Researcher: The target is an MbtH protein from Streptomycetaceae, with this sequence: MSNEIRYVVAVNDEEQHALWPDGAPLPAGWRAEGFAGTEAECTAHVDRVWPDIRPLSLRRRLAGHPDAREDAR

The starting design is a minibinder: SEKEEEERREKFAEGLKELIKKIEEEGLSEKEIKREYKRIFYIYGVPLDEEELKEMMEEVGKEEPEAREKLYNIVLQ

Modeller: Every structure and binding outcome here is computed, and none is measured.

Researcher: The first variant is D49L. The binder's Asp49 sits in a loop, close to the like charge of the target's Glu14. What happens?

Modeller: Predicted binding is about the same. Removing a repulsion might be expected to help, but the variant cannot be placed reliably on the target, so its contacts offer no explanation. The starting sequence remains the working design.

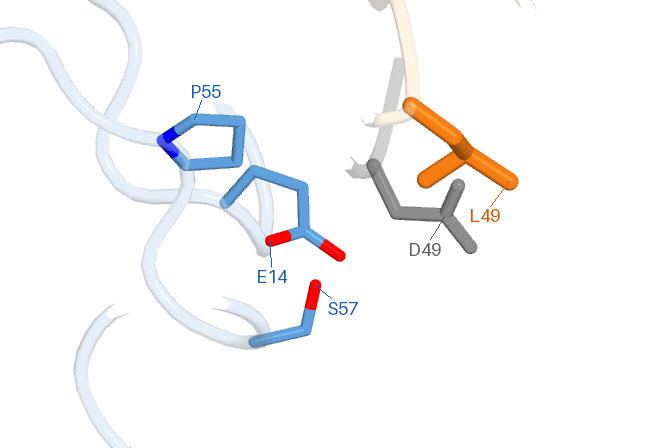
D49L near target Glu14, Pro55 and Ser57, with the old side chain gray, the new one orange and target residues blue. Dashes in these pictures mark polar contacts in a single prediction; a bond that most other predictions lack is treated as absent in the text.

Researcher: What about I43W, in the binder's second helix? Ile43 has no consistent contact with the target.

Modeller: This variant is predicted to bind far more tightly. Trp43 lies against the target's Tyr7, Leu19 and Glu39, and the binder's neighboring Tyr42 gains a backbone-to-backbone hydrogen bond with target Leu19 and contact with target Trp50. The broad indole ring probably covers a surface that isoleucine cannot reach. Trp43 joins the working design.

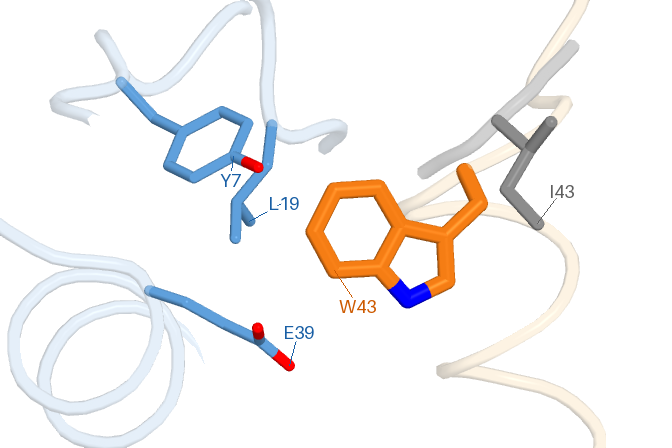
I43W with target Tyr7, Leu19 and Glu39.

Researcher: In the same helix, Phe41 rests against the target's Gln16 and Trp50. How does F41W fare?

Modeller: It comes out behind in the prediction. Trp41 keeps both partners and adds target Trp30, but the binder's Pro47 loses target Asn12, and its Leu53 loses target Pro55. The larger ring may shift nearby packing at a cost in this setting. Phe41 stays.

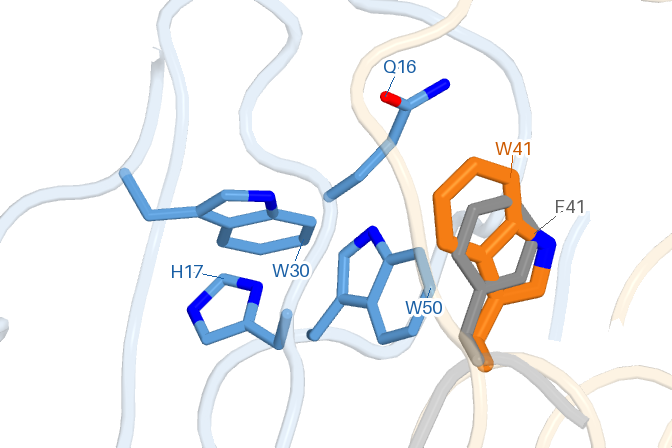
F41W among target Gln16, His17, Trp30 and Trp50.

Researcher: Take K34Q, W43F, E50Y and L76Q together. Lys34 touches the target's Ile53, and Trp43 its Tyr7, Leu19 and Glu39. Glu50 meets target Leu58 and forms a salt bridge with Arg61, while Leu76 covers target Pro55 and Leu58.

Modeller: The combination is predicted to destabilize the complex greatly and is dropped. Gln34 has no lasting contact, Phe43 only grazes target Glu39, and Gln76 keeps just target Leu58. Tyr50 lies along target Leu58 and Arg61, with a backbone hydrogen bond to Ser57 but no salt bridge. Shrinking Trp43 is a plausible cause, given its earlier benefit, but no substitution is isolated.

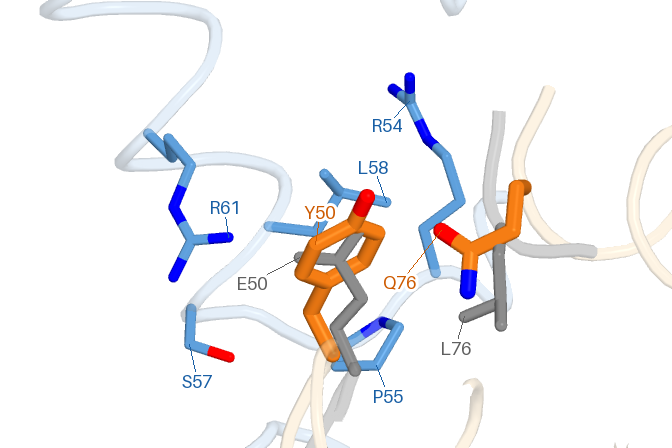
E50Y and L76Q beside target Pro55, Ser57, Leu58 and Arg61.

Researcher: Gly45, in the loop after the second helix, only brushes the target's Trp30. What does G45P do?

Modeller: It is predicted to boost binding. Pro45 nestles among the target's Ala18, Trp20, Pro27 and Trp30, although the binder's Pro47 loses target Asn12. Proline's compact ring suits aromatic surfaces and restricts the backbone, so it probably fills this hollow while steadying the loop. It is carried forward.

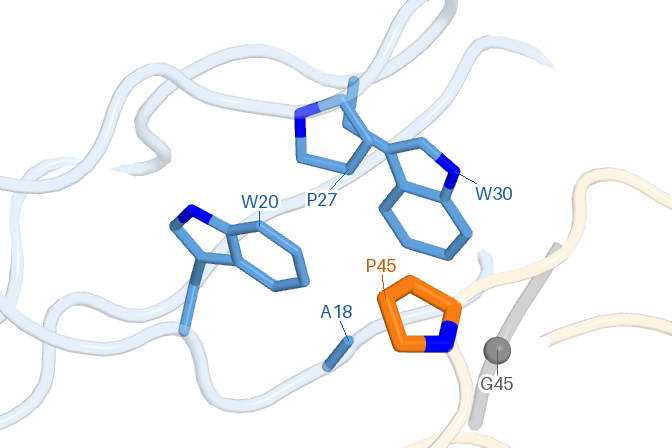
G45P with target Ala18, Trp20, Pro27 and Trp30.

Researcher: Next door, Val46 makes only glancing contact with the target's Asn12, Gln16 and Trp30. And V46M?

Modeller: That variant is predicted to bind far more weakly. Met46 makes the same faint contacts, and the binder's Pro45 slips off target Pro27. These changes hardly explain so large a drop, though a longer side chain might disturb the loop. Val46 is kept.

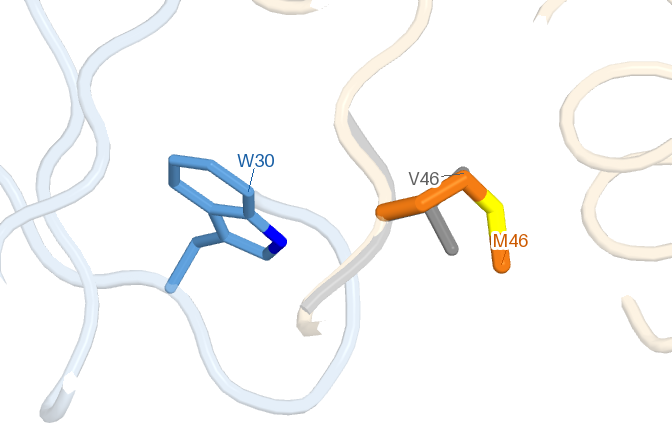
V46M next to target Trp30.

Researcher: How does F41W do with Pro45 present? Phe41 still sits against the target's Gln16 and Trp50.

Modeller: This time it comes out level in the prediction. Trp41 again adds target Trp30, while the binder's Pro47 loses that same residue and its Leu48 loses a backbone hydrogen bond to target Gln16. Gains and losses may cancel, so the working design is unchanged.

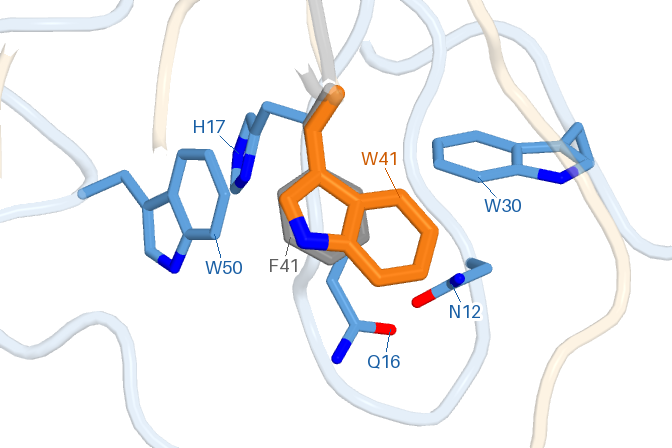
F41W with target Asn12, Gln16, His17, Trp30 and Trp50.

Researcher: Now combine F41W with Y42A, V60A and I74L. Phe41 has the same partners. Tyr42 touches the target's Leu19, Val46 and Trp50, hydrogen-bonds to its Asp47, and shares the backbone bond with Leu19. Val60 in the third helix and Ile74 in the fourth have no regular target contact.

Modeller: Together they are predicted to stabilize the complex, and all four enter the working design. Trp41 spans target Gln16, Trp30 and Trp50, and Ala42 keeps only the backbone bond. Ala60 stays clear of the target, while Leu74 skims its Ile53 and Arg54. The binder's Pro47 and Leu48 lose the same contacts as in the previous variant. Since F41W alone brings no predicted gain, the credit cannot be assigned to it or to any other single substitution.

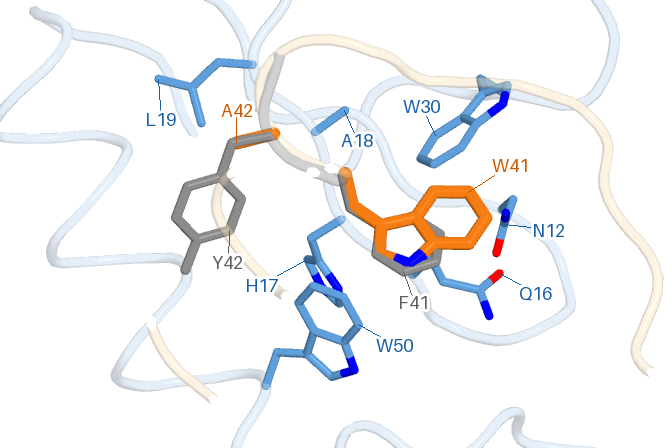
Y42A and F41W near target Gln16, Leu19, Trp30 and Trp50.

Researcher: The binder's Val46 now just grazes the target's Trp30. What about V46A?

Modeller: Predicted binding hardly moves, and valine stays. Ala46 grazes the same residue. The binder's Pro45 loses target Pro27, as it does with methionine, so that loss alone is unlikely to explain the methionine result. This position seems to tolerate a smaller side chain better than a longer one.

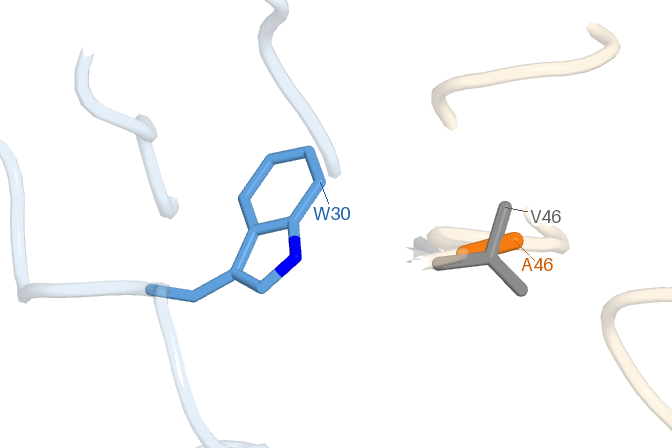
V46A beside target Trp30.

Researcher: Consider P45F. Pro45 sits among the target's Ala18, Trp20, Pro27 and Trp30.

Modeller: It comes out far behind in the prediction. Yet Phe45 keeps those partners and adds target Ala10 and Leu19. The binder's Leu48 and Gln77 also gain backbone hydrogen bonds to target Gln16 and Arg54, respectively, while its Arg8 loses target Trp20. Contacts alone don't account for the drop; proline's compact shape and backbone constraint may matter more than extra reach. Pro45 remains.

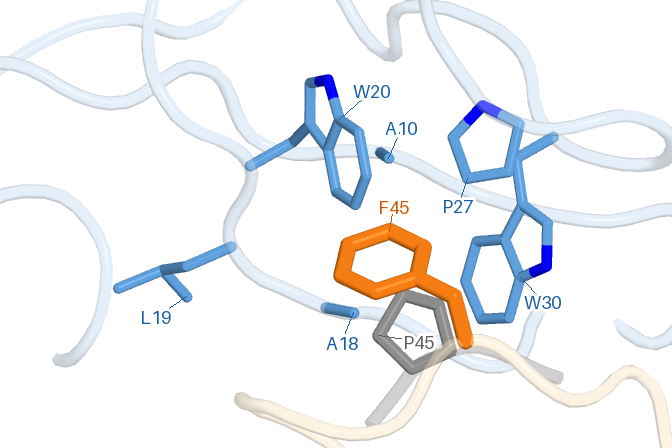
P45F among target Ala10, Ala18, Leu19, Trp20, Pro27 and Trp30.

Researcher: Arg8, in the binder's first helix, leans on the target's Trp20. Does R8K make a difference?

Modeller: The variant is predicted to bind about as tightly. Lys8 lightly touches target Trp20 and Pro27, and the binder's Pro45 loses target Pro27. Either long, positive side chain seems acceptable here, and Arg8 stays.

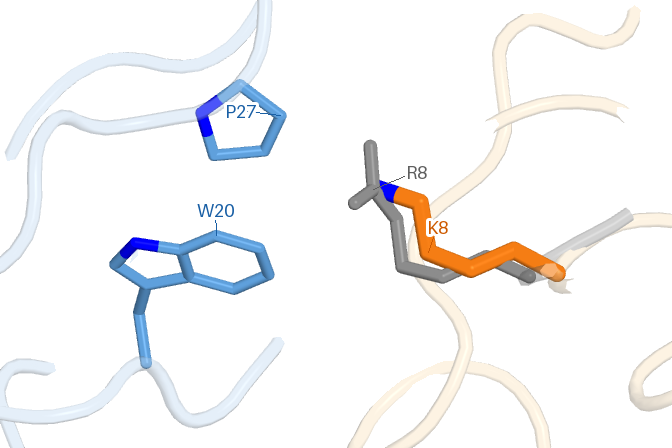
R8K with target Trp20 and Pro27.

Researcher: What of K34Q, W41R, A42P and Q77Y together? Lys34 contacts the target's Ile53, Trp41 its Gln16, Trp30 and Trp50, and Ala42 has the backbone bond to target Leu19. Gln77, at the binder's end, brushes target Arg54, Leu58 and Leu62.

Modeller: They are predicted to diminish binding sharply, and none is kept. No dependable bound arrangement emerges, so there are no new contacts to read. Arginine would put a charge in an aromatic patch, and proline, lacking an amide hydrogen, could disrupt the helix and its backbone bonding. Both are suspects, but the effects cannot be separated.

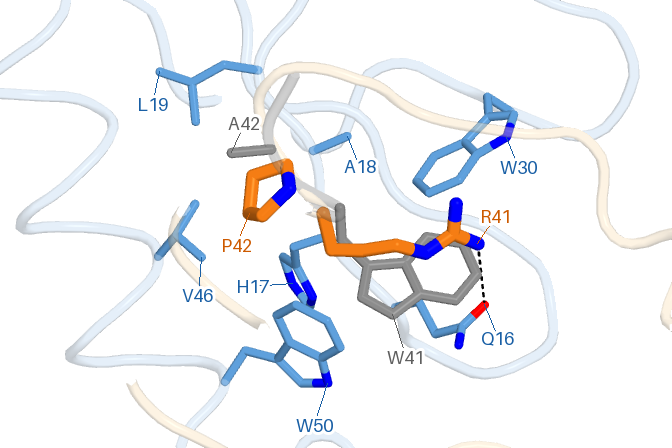
W41R and A42P near target Gln16, Leu19, Trp30 and Trp50.

Researcher: And P45N, replacing the proline that meets the target's Ala18, Trp20, Pro27 and Trp30?

Modeller: Much weaker binding is predicted. Asn45 holds target Ala18 and Trp20 but loses the others. The binder's Pro47 regains target Trp30 and its Gln77 forms a backbone hydrogen bond to target Arg54, apparently without compensating. A polar amide probably suits this nonpolar hollow poorly, and like glycine and phenylalanine, asparagine lacks proline's backbone constraint. Proline is retained.

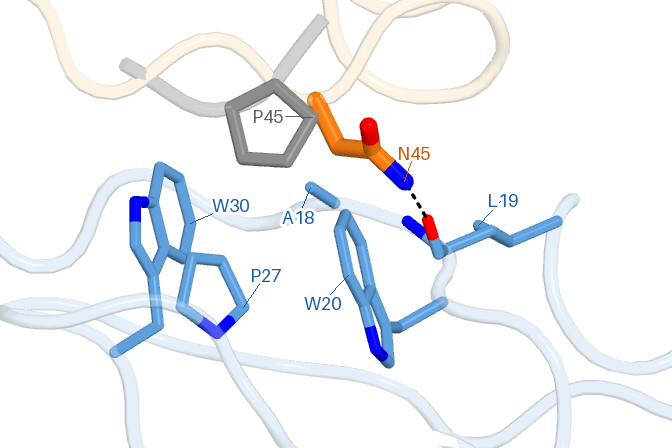
P45N with target Ala18, Trp20, Pro27 and Trp30.

Researcher: Arg39, in the binder's second helix, forms a salt bridge with the target's Asp47. What does R39K do?

Modeller: It comes out roughly even in the prediction. Lys39 has no persistent target contact, while the binder's Val46 gains a backbone hydrogen bond to target Trp30. The salt bridge seems dispensable, perhaps because the binder's Lys38 also pairs with that aspartate. The working design keeps Arg39.

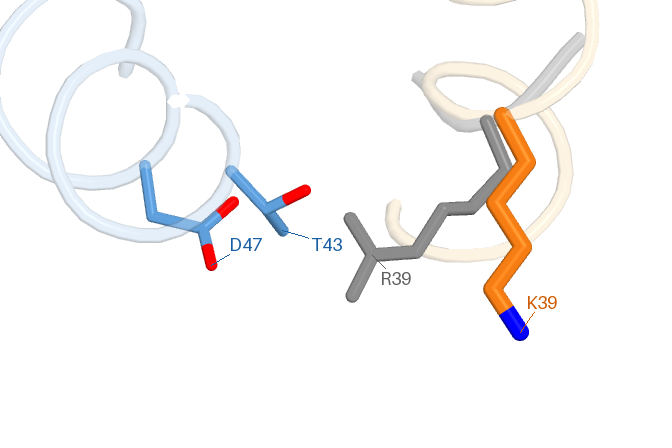
R39K beside target Thr43 and Asp47.

Researcher: In the third helix, Glu50 pairs with the target's Arg61. How about E50N?

Modeller: The predicted stability of the complex is essentially unchanged. Asn50 trades the salt bridge for contact with target Pro55 and a hydrogen bond to target Ser57, and the binder's Val46 again bonds to target Trp30 through the backbone. One polar interaction may simply stand in for another. Glu50 stays.

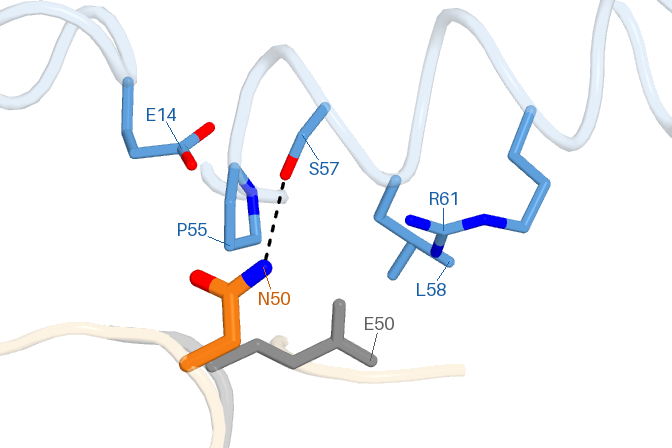
E50N near target Pro55, Ser57, Leu58 and Arg61.

Researcher: Lys38, in the second helix, forms a salt bridge with the target's Asp47, hydrogen-bonds to the backbone of its Trp50, and lies against Trp50 and Ile53. What happens with K38Y?

Modeller: It is predicted to destabilize the complex severely, and the variant's position on the target is uncertain. Lysine offers a charged tip for polar partners and a flexible hydrocarbon stem for packing. A rigid, neutral tyrosine probably cannot do both jobs here, so Lys38 is kept.

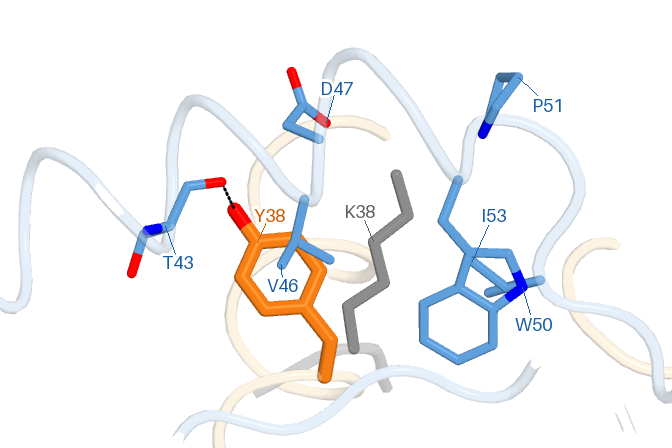
K38Y with target Asp47, Trp50, Pro51 and Ile53.

Researcher: Suppose W41F, A42Y, W43I and P45G restore the starting residues together. Trp41 touches the target's Gln16, Trp30 and Trp50, and Ala42 bonds to its Leu19 backbone. Trp43 covers target Tyr7, Leu19 and Glu39, and Pro45 meets target Ala18, Trp20, Pro27 and Trp30.

Modeller: This variant is predicted to bind much more weakly and is set aside. Phe41 loses target Trp30, Gly45 only skims it, and Ile43 makes no regular contact. Tyr42 recovers its side-chain contacts but lacks the backbone bond. The binder's Pro47 and Leu48 regain their starting contacts, while its Leu76 loses target Pro55. The drop fits the separate benefits predicted for Trp43 and Pro45, though this variant cannot apportion it.

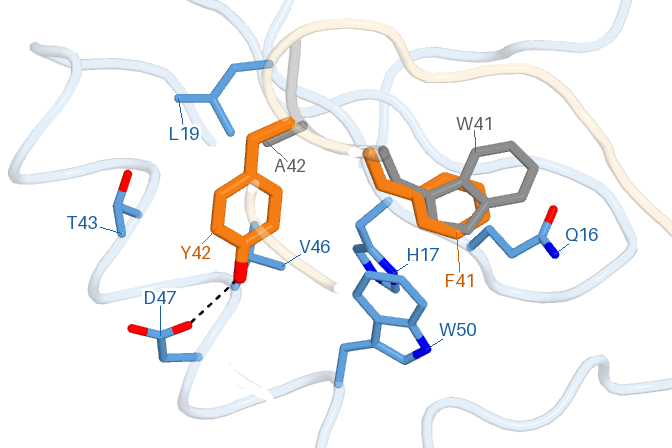
W41F and A42Y among target Gln16, Leu19, Asp47 and Trp50.

Researcher: What about E50Q, at the binder glutamate that pairs with the target's Arg61?

Modeller: It is predicted neither to boost nor to diminish binding appreciably. Gln50 makes only light contact with target Ser57, Leu58 and Arg61. Together with the asparagine result, this suggests the charge pair contributes little. The working design stands.

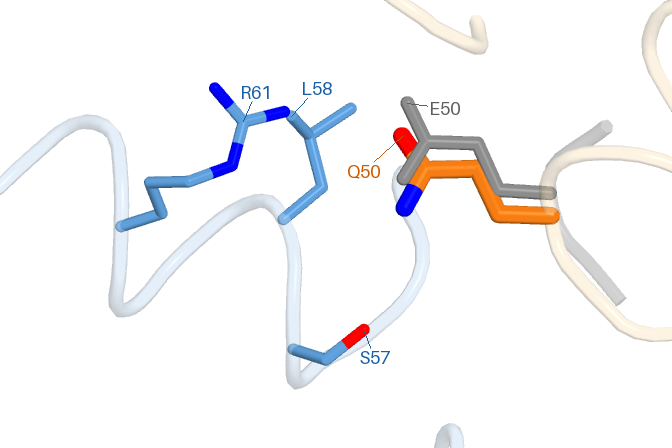
E50Q beside target Ser57, Leu58 and Arg61.

Researcher: And A42Y by itself? Ala42 has just its backbone hydrogen bond with the target's Leu19.

Modeller: The two come out about equal in the prediction, so Ala42 remains. Tyr42 keeps that bond, touches target Leu19, Val46 and Trp50, and hydrogen-bonds to target Asp47. These additions bring no evident benefit, which also suggests that Y42A alone does not explain the earlier combined gain.

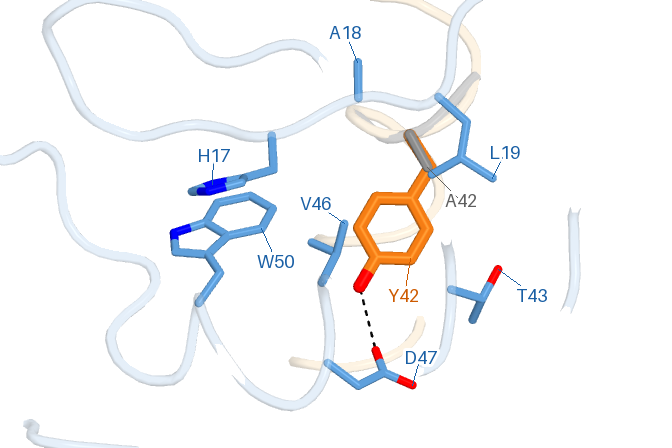
A42Y with target Leu19, Val46, Asp47 and Trp50.

Researcher: Which design is best overall?

Modeller: The one carrying F41W, Y42A, I43W, G45P, V60A and I74L. It is predicted to bind far more tightly than the start, with a confidently modelled interface. Its sequence is: SEKEEEERREKFAEGLKELIKKIEEEGLSEKEIKREYKRIWAWYPVPLDEEELKEMMEEAGKEEPEAREKLYNLVLQ

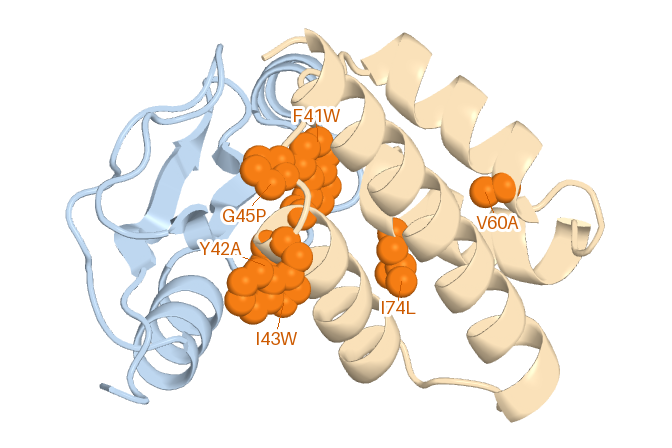
The whole final complex, with the target pale blue, the binder pale orange and side chains that differ from the start as orange spheres.

Researcher: What does this target want from a binder?

Modeller: The predictions favor an interface built on the binder's second helix and the loop after it. They most clearly support tryptophan at 43, over the target's Tyr7, Leu19 and Glu39; proline at 45, between the target's Trp20 and Trp30; and lysine at 38, meeting the target's Asp47, Trp50 and Ile53.

Binder position 41 appears to suit an aromatic ring, with the merit of tryptophan over phenylalanine depending on its surroundings. Position 42 accepts alanine or tyrosine, either of which can keep the backbone bond to target Leu19. The binder's Lys34 and Tyr37 against target Ile53, and its Leu76 against target Pro55 and Leu58, extend the modelled interface, though none is varied alone. The salt bridges from binder positions 39 and 50 look optional.

The predictions argue against glycine, phenylalanine or asparagine at binder position 45, methionine at 46 and tyrosine at 38. They favor a compact, well-fitted loop, and extra contacts alone do not reliably bring tighter predicted binding.